# Nanobody edits against an HhH-GPD domain-containing protein

The target was a bacterial HhH-GPD domain-containing protein.

Target sequence: MQENHLKKLKAKIRRVTSLLERAYGIPRRERRGDPLDVLIQTILSQNTNDRNRDLAYDRLKARFPFWKDILRAKTGEIARAIRPGGLANQKAKRIRDLLQWIEDRQGEIELYFLRKMGSEEIQETFGTLKGIGPKTLACLLLFGLGREAFPVDTHILRIGKRLGFIPERLDAEKAHPWMVPLVPKGKSLSLHLNLIQFGRSICRAKNPKCEFCFLRGECLYVRRAVHRDHQAN

Starting nanobody, numbered sequentially along the chain: QVQLQESGGGLVQPGGSLRLSCAASGSVVSRSLVGWYRQAPGKQREPVAISFPAPILIYAEPVKGRFTISRDNAQNKVYLQMNSLKPEDTAVYYCWLKVLGSDRDSWGQGTQVTVSS

Predicted starting complex, target first:
């Protein structure tokens, strides 16, 4: 019973992954992201939108071309640079503390050594560091290192609930570990990025374009609407 | 900011054909959702056809089998072949584009299609 339900969920997600790839393509992995850049951008993304995060990142890099310059700066200078992203004082402290921790541990401010570490060892290494939560670590693993991790954002949570592969009771934090065993091996990046594109273009929070949705056949949200129409006779 | 320019509209008799073209700035068509919308007099703008980047093509029900959306990624253009035109197809047709990763939709200025019985 439980195993049969799990098998059905995996099959559904495999079909969803395939249809998304047929619509949006398979995202390229030609260039690995810099793990440190991924961590910094993830910190900047907290409680803000993509536009303000990108602006904050660009301003940070423009003002501090080298990461070690941030360690020599006052927190107020860092906060002013990243102000468009919101929570500037908190984020500035987290960034500075992270960079200091890396330098203390490695002697250099870079994270390329993580590429030779296993994912469990990376989780143990960063798991005690304040300001680095499960979502941030999942982003590091997926985007910085190309590993099978599955960060869940608001688009993925909404779509997963609407399609019926994320239980309605789960928040994003609980949905992270829920999704990992369900994602087809090797498809974490593809499914993650394509679900976000699908959420921005078709399965929007407001006024989803269900008439133009190629996932209608997999969708509990649409099935519930059809059932309501038949019963409302 | 992507700029879109439609062409190919005009007056046609019922049963006739037209081919709409849309030129996009910035070499973005290959990585975008593209489509055509239309707005008839006194009605709301409605989607007609949507092409996904690795293409799945989806059509509004009234135009299925008569209209074909296509794209030319190399020339950065989008097309709508409209066959078996009916008076009900009379509308201003708008090119639409959404670059992957963008929160913004881009719209053309529109081109008039008139099917006169």
């Amino acid at each position: 019973m439980q195993e049969n339900h799990l098998k059905k969920l995996k099959a559904k997600i495999r079909r969803v992954t395939s249809l998304l790839e047929r619509a949006y393509g398979i995202p390229r992995r030609e260039r690995r992201g810099d793990p440190l850049d991924v961590l910094i951008q993830t910190i900047l993304s907290q409680n803000t939108n993509d536009r303000n995060r990108d602006l904050a990142y660009d301003r940070l890099k423009a003002r501090f071309p080298f990461w070690k310059d941030i360690l020599r700066a006052k927190t107020g200078e860092i906060a002013r640079a990243i102000r468009p992203g919101g929570l500037a004082n908190q984020k500035a402290k987290r960034i500075r503390d992270l960079l200091q921790w890396i330098e203390d541990r490695q002697g250099e401010i870079e994270l390329y050594f993580l590429r030779k570490m296993g994912s469990e060892e990376i989780q143990e290494t960063f798991g005690t560091l304040k300001g680095i939560g499960p979502k941030t670590l999942a982003c590091l693993l997926l985007f910085g290192l190309g590993r099978e991790a599955f960060p869940v954002d608001t688009h993925i949570l909404r779509i997963g609930k609407r399609l019926g592969f994320i239980p309605e009771r789960l928040d994003a934090e609980k949905a992270h570990p829920w999704m990992v065993p369900l994602v087809p091996k090797g498809k974490s990046l593809s499914l993650h990025l394509n679900l976000i594109q699908f959420g921005r273009s078709i399965c929007r929070a407001k006024n989803p374009k269900c008439e133009f949705c190629f996932l209608r056949g997999e969708c509990l949200y649409v099935r519930r609407a059809v059932h309501r129409d038949h019963q409302a006779n | 900011q992507v700029q879109l320019q439609e062409s190919g509209g005009g007056l046609v008799q019922p049963g006739g054909s037209l081919r709409l073209s849309c030129a996009a700035s910035g070499s973005v068509v290959s990585r975008s959702l593209v489509g055509w919308y239309r707005q008839a007099p006194g009605k709301q703008r409605e989607p007609v056809a949507i092409s996904f980047p690795a293409p799945i093509l989806i059509y509004a029900e009234p135009v299925k089998g008569r209209f074909t959306i296509s794209r030319d990624n190399a020339q950065n253009k989008v097309y709508l072949q409209m066959n078996s035109l009916k008076p009900e197809d009379t509308a201003v047709y708008y090119c639409w584009l959404k670059v992957l990763g963008s929160d913004r939709d881009s719209w053309g200025q529109g081109t008039q299609v008139t099917v006169s019985s």

All structures and binding outcomes here were computed, and none was measured.

1. Changing phenylalanine 52 to leucine in CDR2 gave a much lower predicted affinity than the starting design. Phe52 had rested against the target's Ala23, Tyr24, Ile202 and Phe214, and the mutant could not be placed reliably on the target. Leucine is also hydrophobic, but probably could not span this patch as the flat ring did.

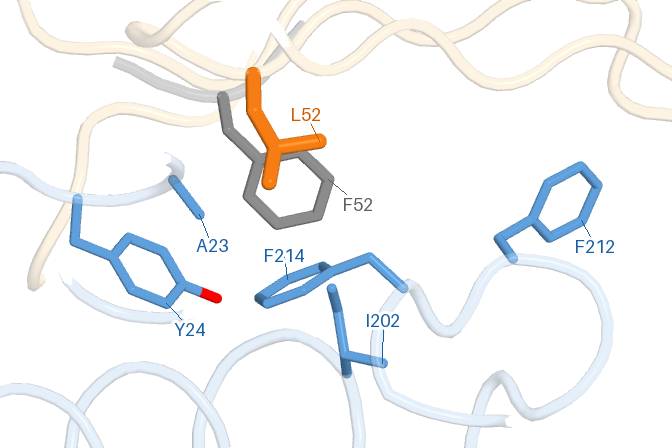
Phenylalanine 52 to leucine beside target Ala23, Tyr24, Ile202, Phe212 and Phe214, with the old side chain gray, the new one orange and the target's residues blue. Throughout, dashed lines are the polar contacts of just the one model drawn; the text follows the consensus of the predictions, so the two can differ.

2. With leucine 100 changed to aspartate in CDR3, modelled binding was greatly diminished. Leu100 had lain against the target's Tyr24 and Gln197, and no dependable complex emerged without it. Aspartate likely gave up that nonpolar contact while bringing a charge that is costly to bury.

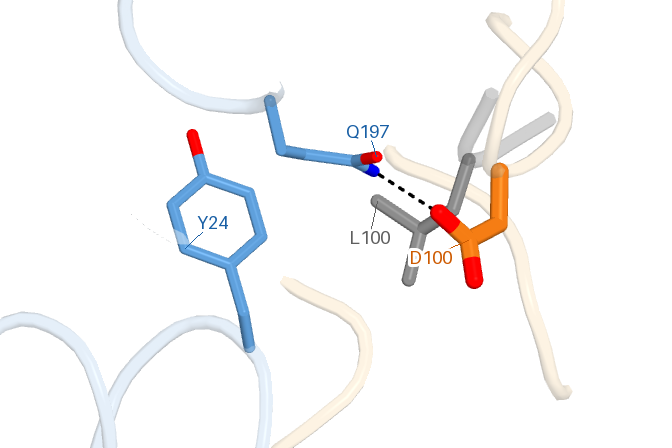
Leucine 100 to aspartate, with target Tyr24 and Gln197.

3. When glycine 101 was changed to tyrosine in CDR3, contact with the target was predicted to weaken sharply. The Gly101 backbone had hydrogen-bonded to the target's Gln197 and Arg200, whereas the mutant's position was uncertain. Such a close backbone approach may depend on glycine's small size and freedom of shape.

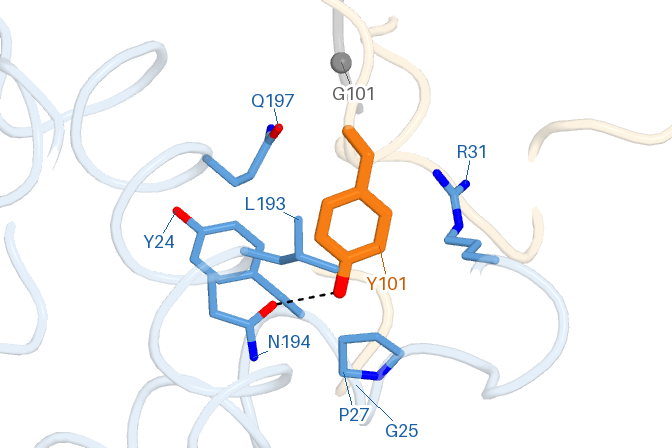
Glycine 101 to tyrosine, with nearby target residues including Tyr24, Asn194 and Gln197.

4. The mutant changing tyrosine 59 to leucine, in CDR2, was expected to bind more weakly than the best design so far, still the starting one. Tyr59 had only grazed the target's Phe212, yet the mutant had no trustworthy placement. So light a contact did not explain the loss.

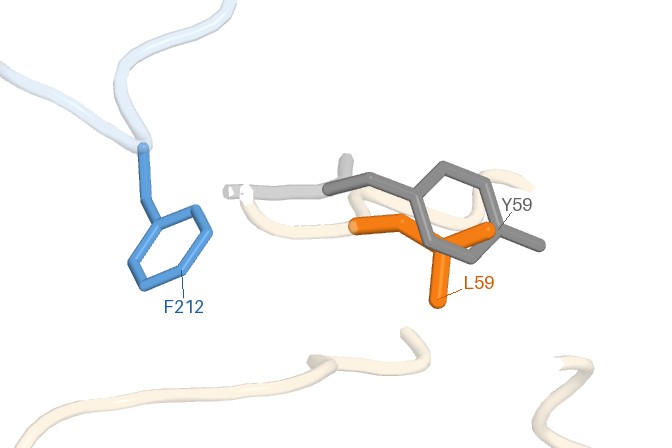
Tyrosine 59 to leucine, with target Phe212.

5. Changing glycine 101 to proline weakened predicted binding. The backbone hydrogen bonds to the target's Gln197 and Arg200 could not be confirmed, because the complex was poorly defined. Proline restricts the backbone and lacks an amide hydrogen, but the earlier loss with tyrosine suggested a broader need for a small, flexible residue.

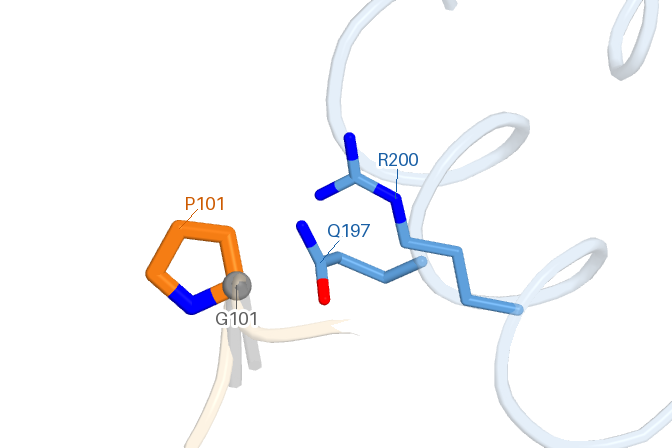
Glycine 101 to proline, with target Gln197 and Arg200.

6. For proline 53 to aspartate in CDR2, computed affinity was far lower than for the best design so far. Pro53 had only brushed the target's Ala23 and Tyr24, and the mutant found no convincing fit. The proline may have mattered more for shaping the loop between the binder's Phe52 and Ala54, both of which met the target.

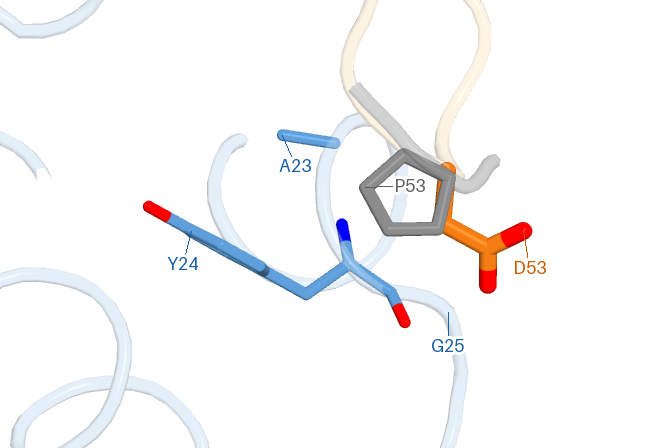
Proline 53 to aspartate, laid onto the earlier design's pose, with target Ala23, Tyr24 and Gly25.

7. With tyrosine 59 changed to arginine, predicted binding fell steeply. The modelled complex was unreliable, and the tyrosine's faint contact with target Phe212 again could not account for that. Since both a nonpolar and a charged replacement lost ground, the ring may have supported the nanobody's own structure.

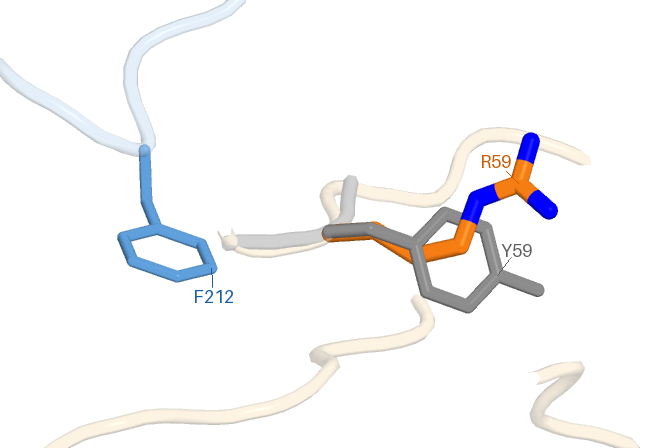
Tyrosine 59 to arginine, laid onto the earlier design's pose, with target Phe212.

8. When serine 102 was changed to glycine in CDR3, the modelled interaction became much weaker. Ser102 had no consistent contact with the target, and the mutant had no clear binding position, so contacts offered no explanation. A second consecutive glycine might have loosened the loop between the binder's Gly101 and Asp103, both of which engaged target Arg200.

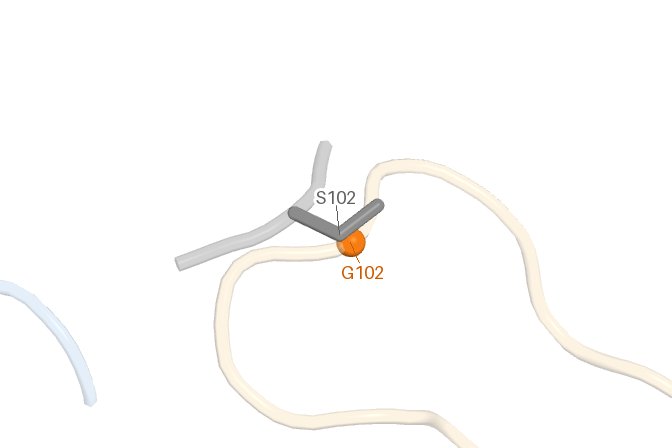
Serine 102 to glycine, with no target residue close enough to draw.

9. The mutant changing alanine 54 to tyrosine, in CDR2, was predicted to bind far more weakly than the best design so far. Ala54 had formed a backbone-to-backbone hydrogen bond with the target's Ala23, and the mutant could not be seated with confidence. With the two main chains so close, there was probably little room for a ring.

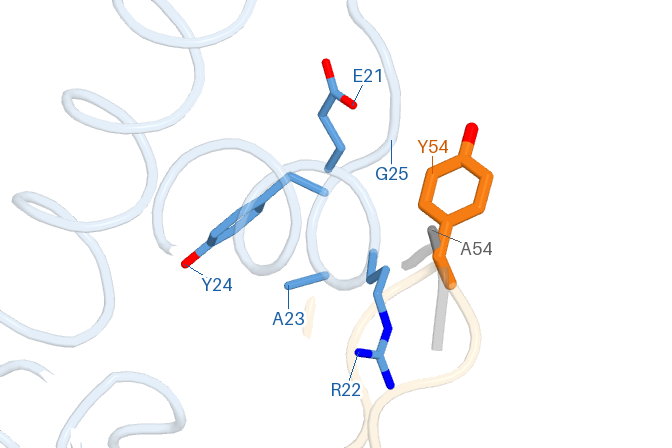
Alanine 54 to tyrosine, with the target stretch from Glu21 to Gly25.

10. Changing phenylalanine 52 to valine greatly weakened computed binding. No credible arrangement replaced the ring's contacts with target Ala23, Tyr24, Ile202 and Phe214. Together with the leucine mutant, this suggested that the patch needed a large, flat side chain and that hydrophobicity alone was not enough.

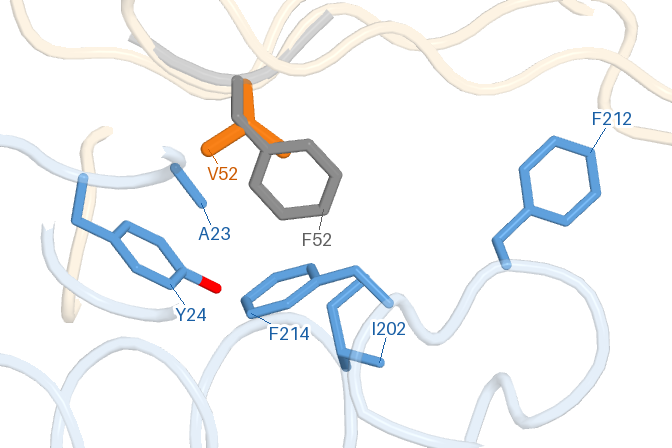
Phenylalanine 52 to valine, laid onto the earlier design's pose, with target Ala23, Tyr24, Ile202, Phe212 and Phe214.

11. For arginine 104 to aspartate in CDR3, predicted affinity was higher than for the starting design, and the edit was carried forward. Neither side chain touched the target consistently, although the binder's Leu33 in CDR1 gained a contact with target Ile202. The reason was therefore indirect at best. The charge reversal may have suited a target surface bearing Arg200, Arg204 and Lys209.

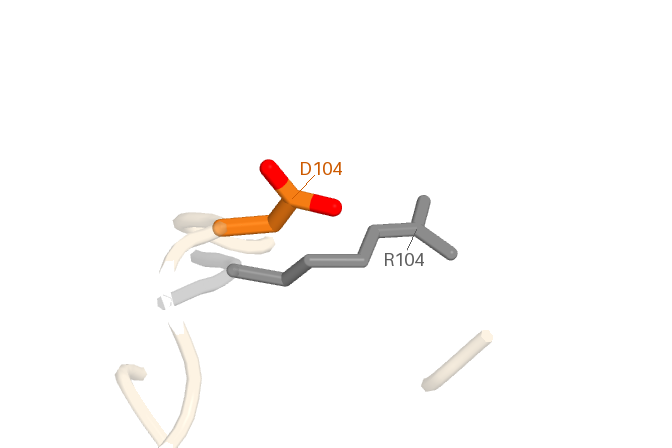
Arginine 104 to aspartate, with no target residue near enough to be shown.

12. With leucine 100 changed to valine, modelled binding dropped far below that of the best design so far, which now carried Asp104. Leucine had packed against the target's Tyr24 and Gln197, while the mutant's placement was doubtful. Valine and aspartate are both shorter than leucine, so reach probably mattered here as well as nonpolar character.

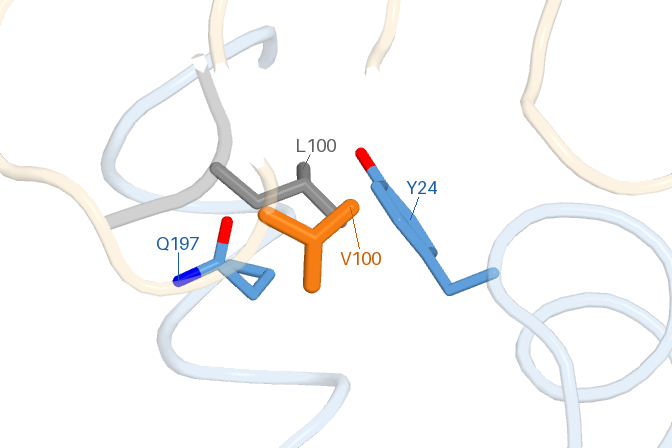
Leucine 100 to valine, with target Tyr24 and Gln197.

13. When proline 55 was changed to tryptophan in CDR2, contact with the target was predicted to strengthen, and this edit joined Asp104 in the best design so far. Pro55 had scarcely reached the target's Arg22, whereas Trp55 packed against it and made a backbone-to-backbone hydrogen bond with it. The binder's Ala54 also settled against target Ala23. An indole offers a broad face to arginine's long side chain, and removing proline frees a backbone amide, so either change could have helped.

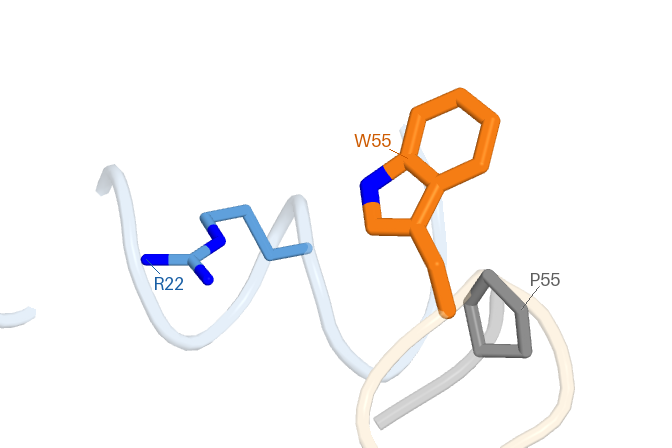
Proline 55 to tryptophan, with target Arg22.

14. The mutant changing alanine 54 to glycine was expected to bind more weakly than the best design so far. Gly54 kept the backbone hydrogen bond with target Ala23 but lost the packing against it. Taken with the tyrosine mutant, this suggested a snug space that a methyl group filled and a ring overfilled.

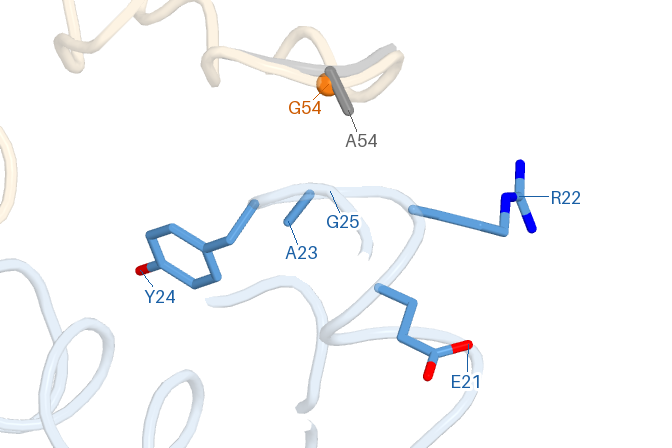
Alanine 54 to glycine, with target residues Glu21 through Gly25.

15. Changing lysine 98 to histidine in CDR3 strengthened predicted binding, and the edit was kept alongside Trp55 and Asp104. Lys98 had been resting on the target's Ser201, and His98 retained that contact while adding a hydrogen bond to target Arg204. Elsewhere, the binder's Trp96 gained packing against target Lys209. Two links to target Arg200 seen in the starting design also returned, the Gly101 backbone hydrogen bond and the Asp103 salt bridge. Histidine is mostly uncharged and can accept a hydrogen bond, which likely suited these arginines better than a positive lysine.

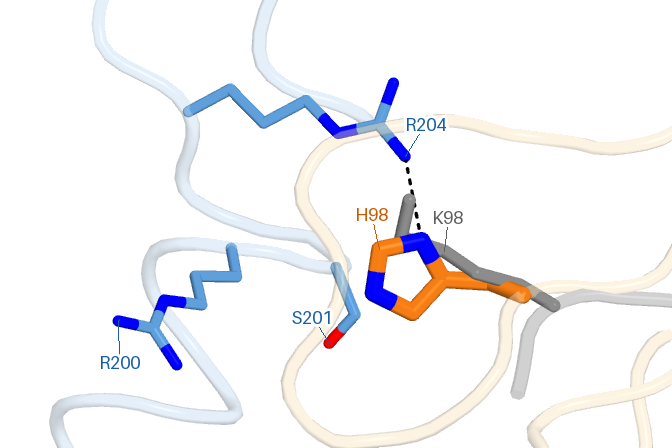
Lysine 98 to histidine, with target Arg200, Ser201 and Arg204.

16. For isoleucine 58 to lysine in CDR2, computed affinity was similar to that of the best design so far, and the edit was not carried forward. Ile58 had contacted the target's Phe212 and Phe214, while Lys58 kept only Phe212. The hydrogen bond from binder His98 to target Arg204 also disappeared. Lysine's hydrocarbon stem may have partly stood in for isoleucine, but the contacts did not explain why these losses cost so little.

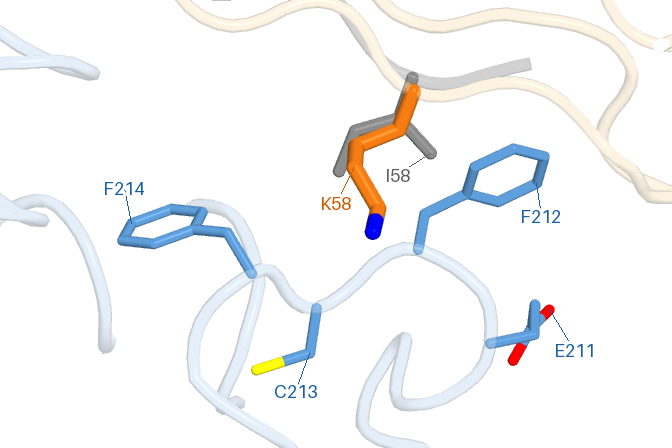
Isoleucine 58 to lysine, with target Glu211, Phe212, Cys213 and Phe214.

17. With proline 53 changed to tryptophan, predicted binding was greatly diminished. Pro53 had made only glancing contact with the target's Ala23 and Tyr24, and the mutant did not settle into a reliable complex. Because aspartate had fared just as poorly, the loss of proline's hold on the loop was a likelier cause than bulk or charge alone.

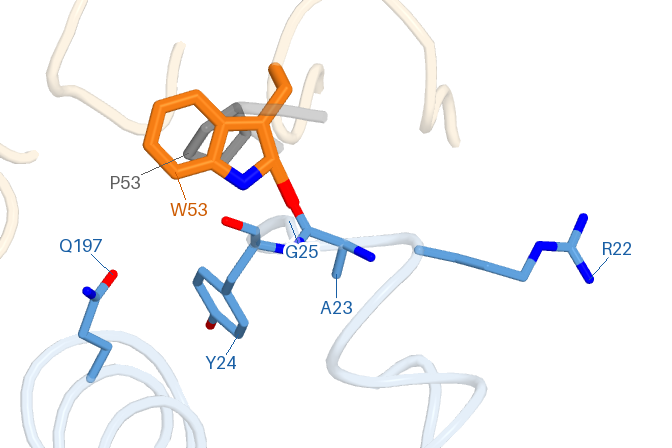
Proline 53 to tryptophan, with target Arg22, Ala23, Tyr24, Gly25 and Gln197.

The best design overall combined proline 55 to tryptophan, lysine 98 to histidine and arginine 104 to aspartate. It was predicted to bind far better than the starting nanobody, with a confidently modelled interface.

Final sequence: QVQLQESGGGLVQPGGSLRLSCAASGSVVSRSLVGWYRQAPGKQREPVAISFPAWILIYAEPVKGRFTISRDNAQNKVYLQMNSLKPEDTAVYYCWLHVLGSDDDSWGQGTQVTVSS

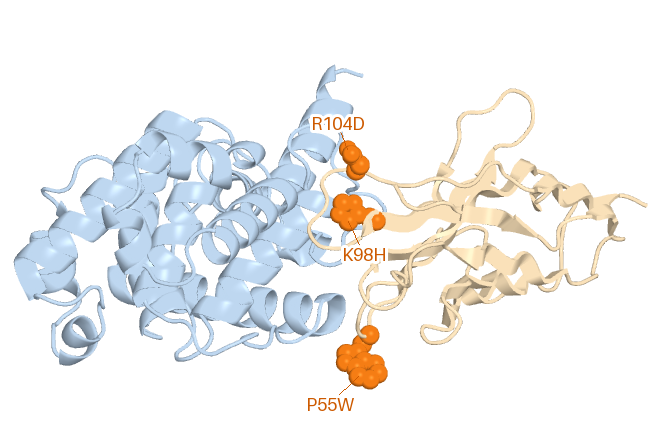
The whole final complex, with the target pale blue, the binder pale orange and the side chains that differ from the start shown as orange spheres.

The predictions favored a binder that covered the target's largely nonpolar patch of helical Ala23, Tyr24 and Ile202 and loop residues Phe212 and Phe214. On the binder, this called for an aromatic ring at Phe52 and a nonpolar side chain with the reach of Leu100, which lay against target Tyr24 and Gln197. The binder's Leu33, Pro47, Ile50, Ile56 and Ile58 supplied further packing, and of these only position 58 was edited, tolerating lysine. Along target Arg22 and Ala23, the models favored backbone pairing, with the small methyl of Ala54 and the broad ring of Trp55.

Near the target's Arg200, Arg204 and Lys209, the predictions favored neutral hydrogen-bonding or acidic binder residues. His98 bonded to Arg204, Asp103 paired with Arg200, and Gly101 brought its backbone to Gln197 and Arg200. In the final model, the binder's Asp105 also formed salt bridges with Arg204 and Lys209, while Tyr37 and Trp96 met Lys209. Asp104 was preferred despite having no steady contact.

The predictions argued against smaller side chains at binder positions 52 and 100, either adding bulk or removing the methyl at 54, replacing Gly101, and keeping positive charges at 98 and 104. They also favored leaving Pro53, Tyr59 and Ser102 alone, since every replacement tried there lowered modelled binding even though these residues touched the target little or not at all.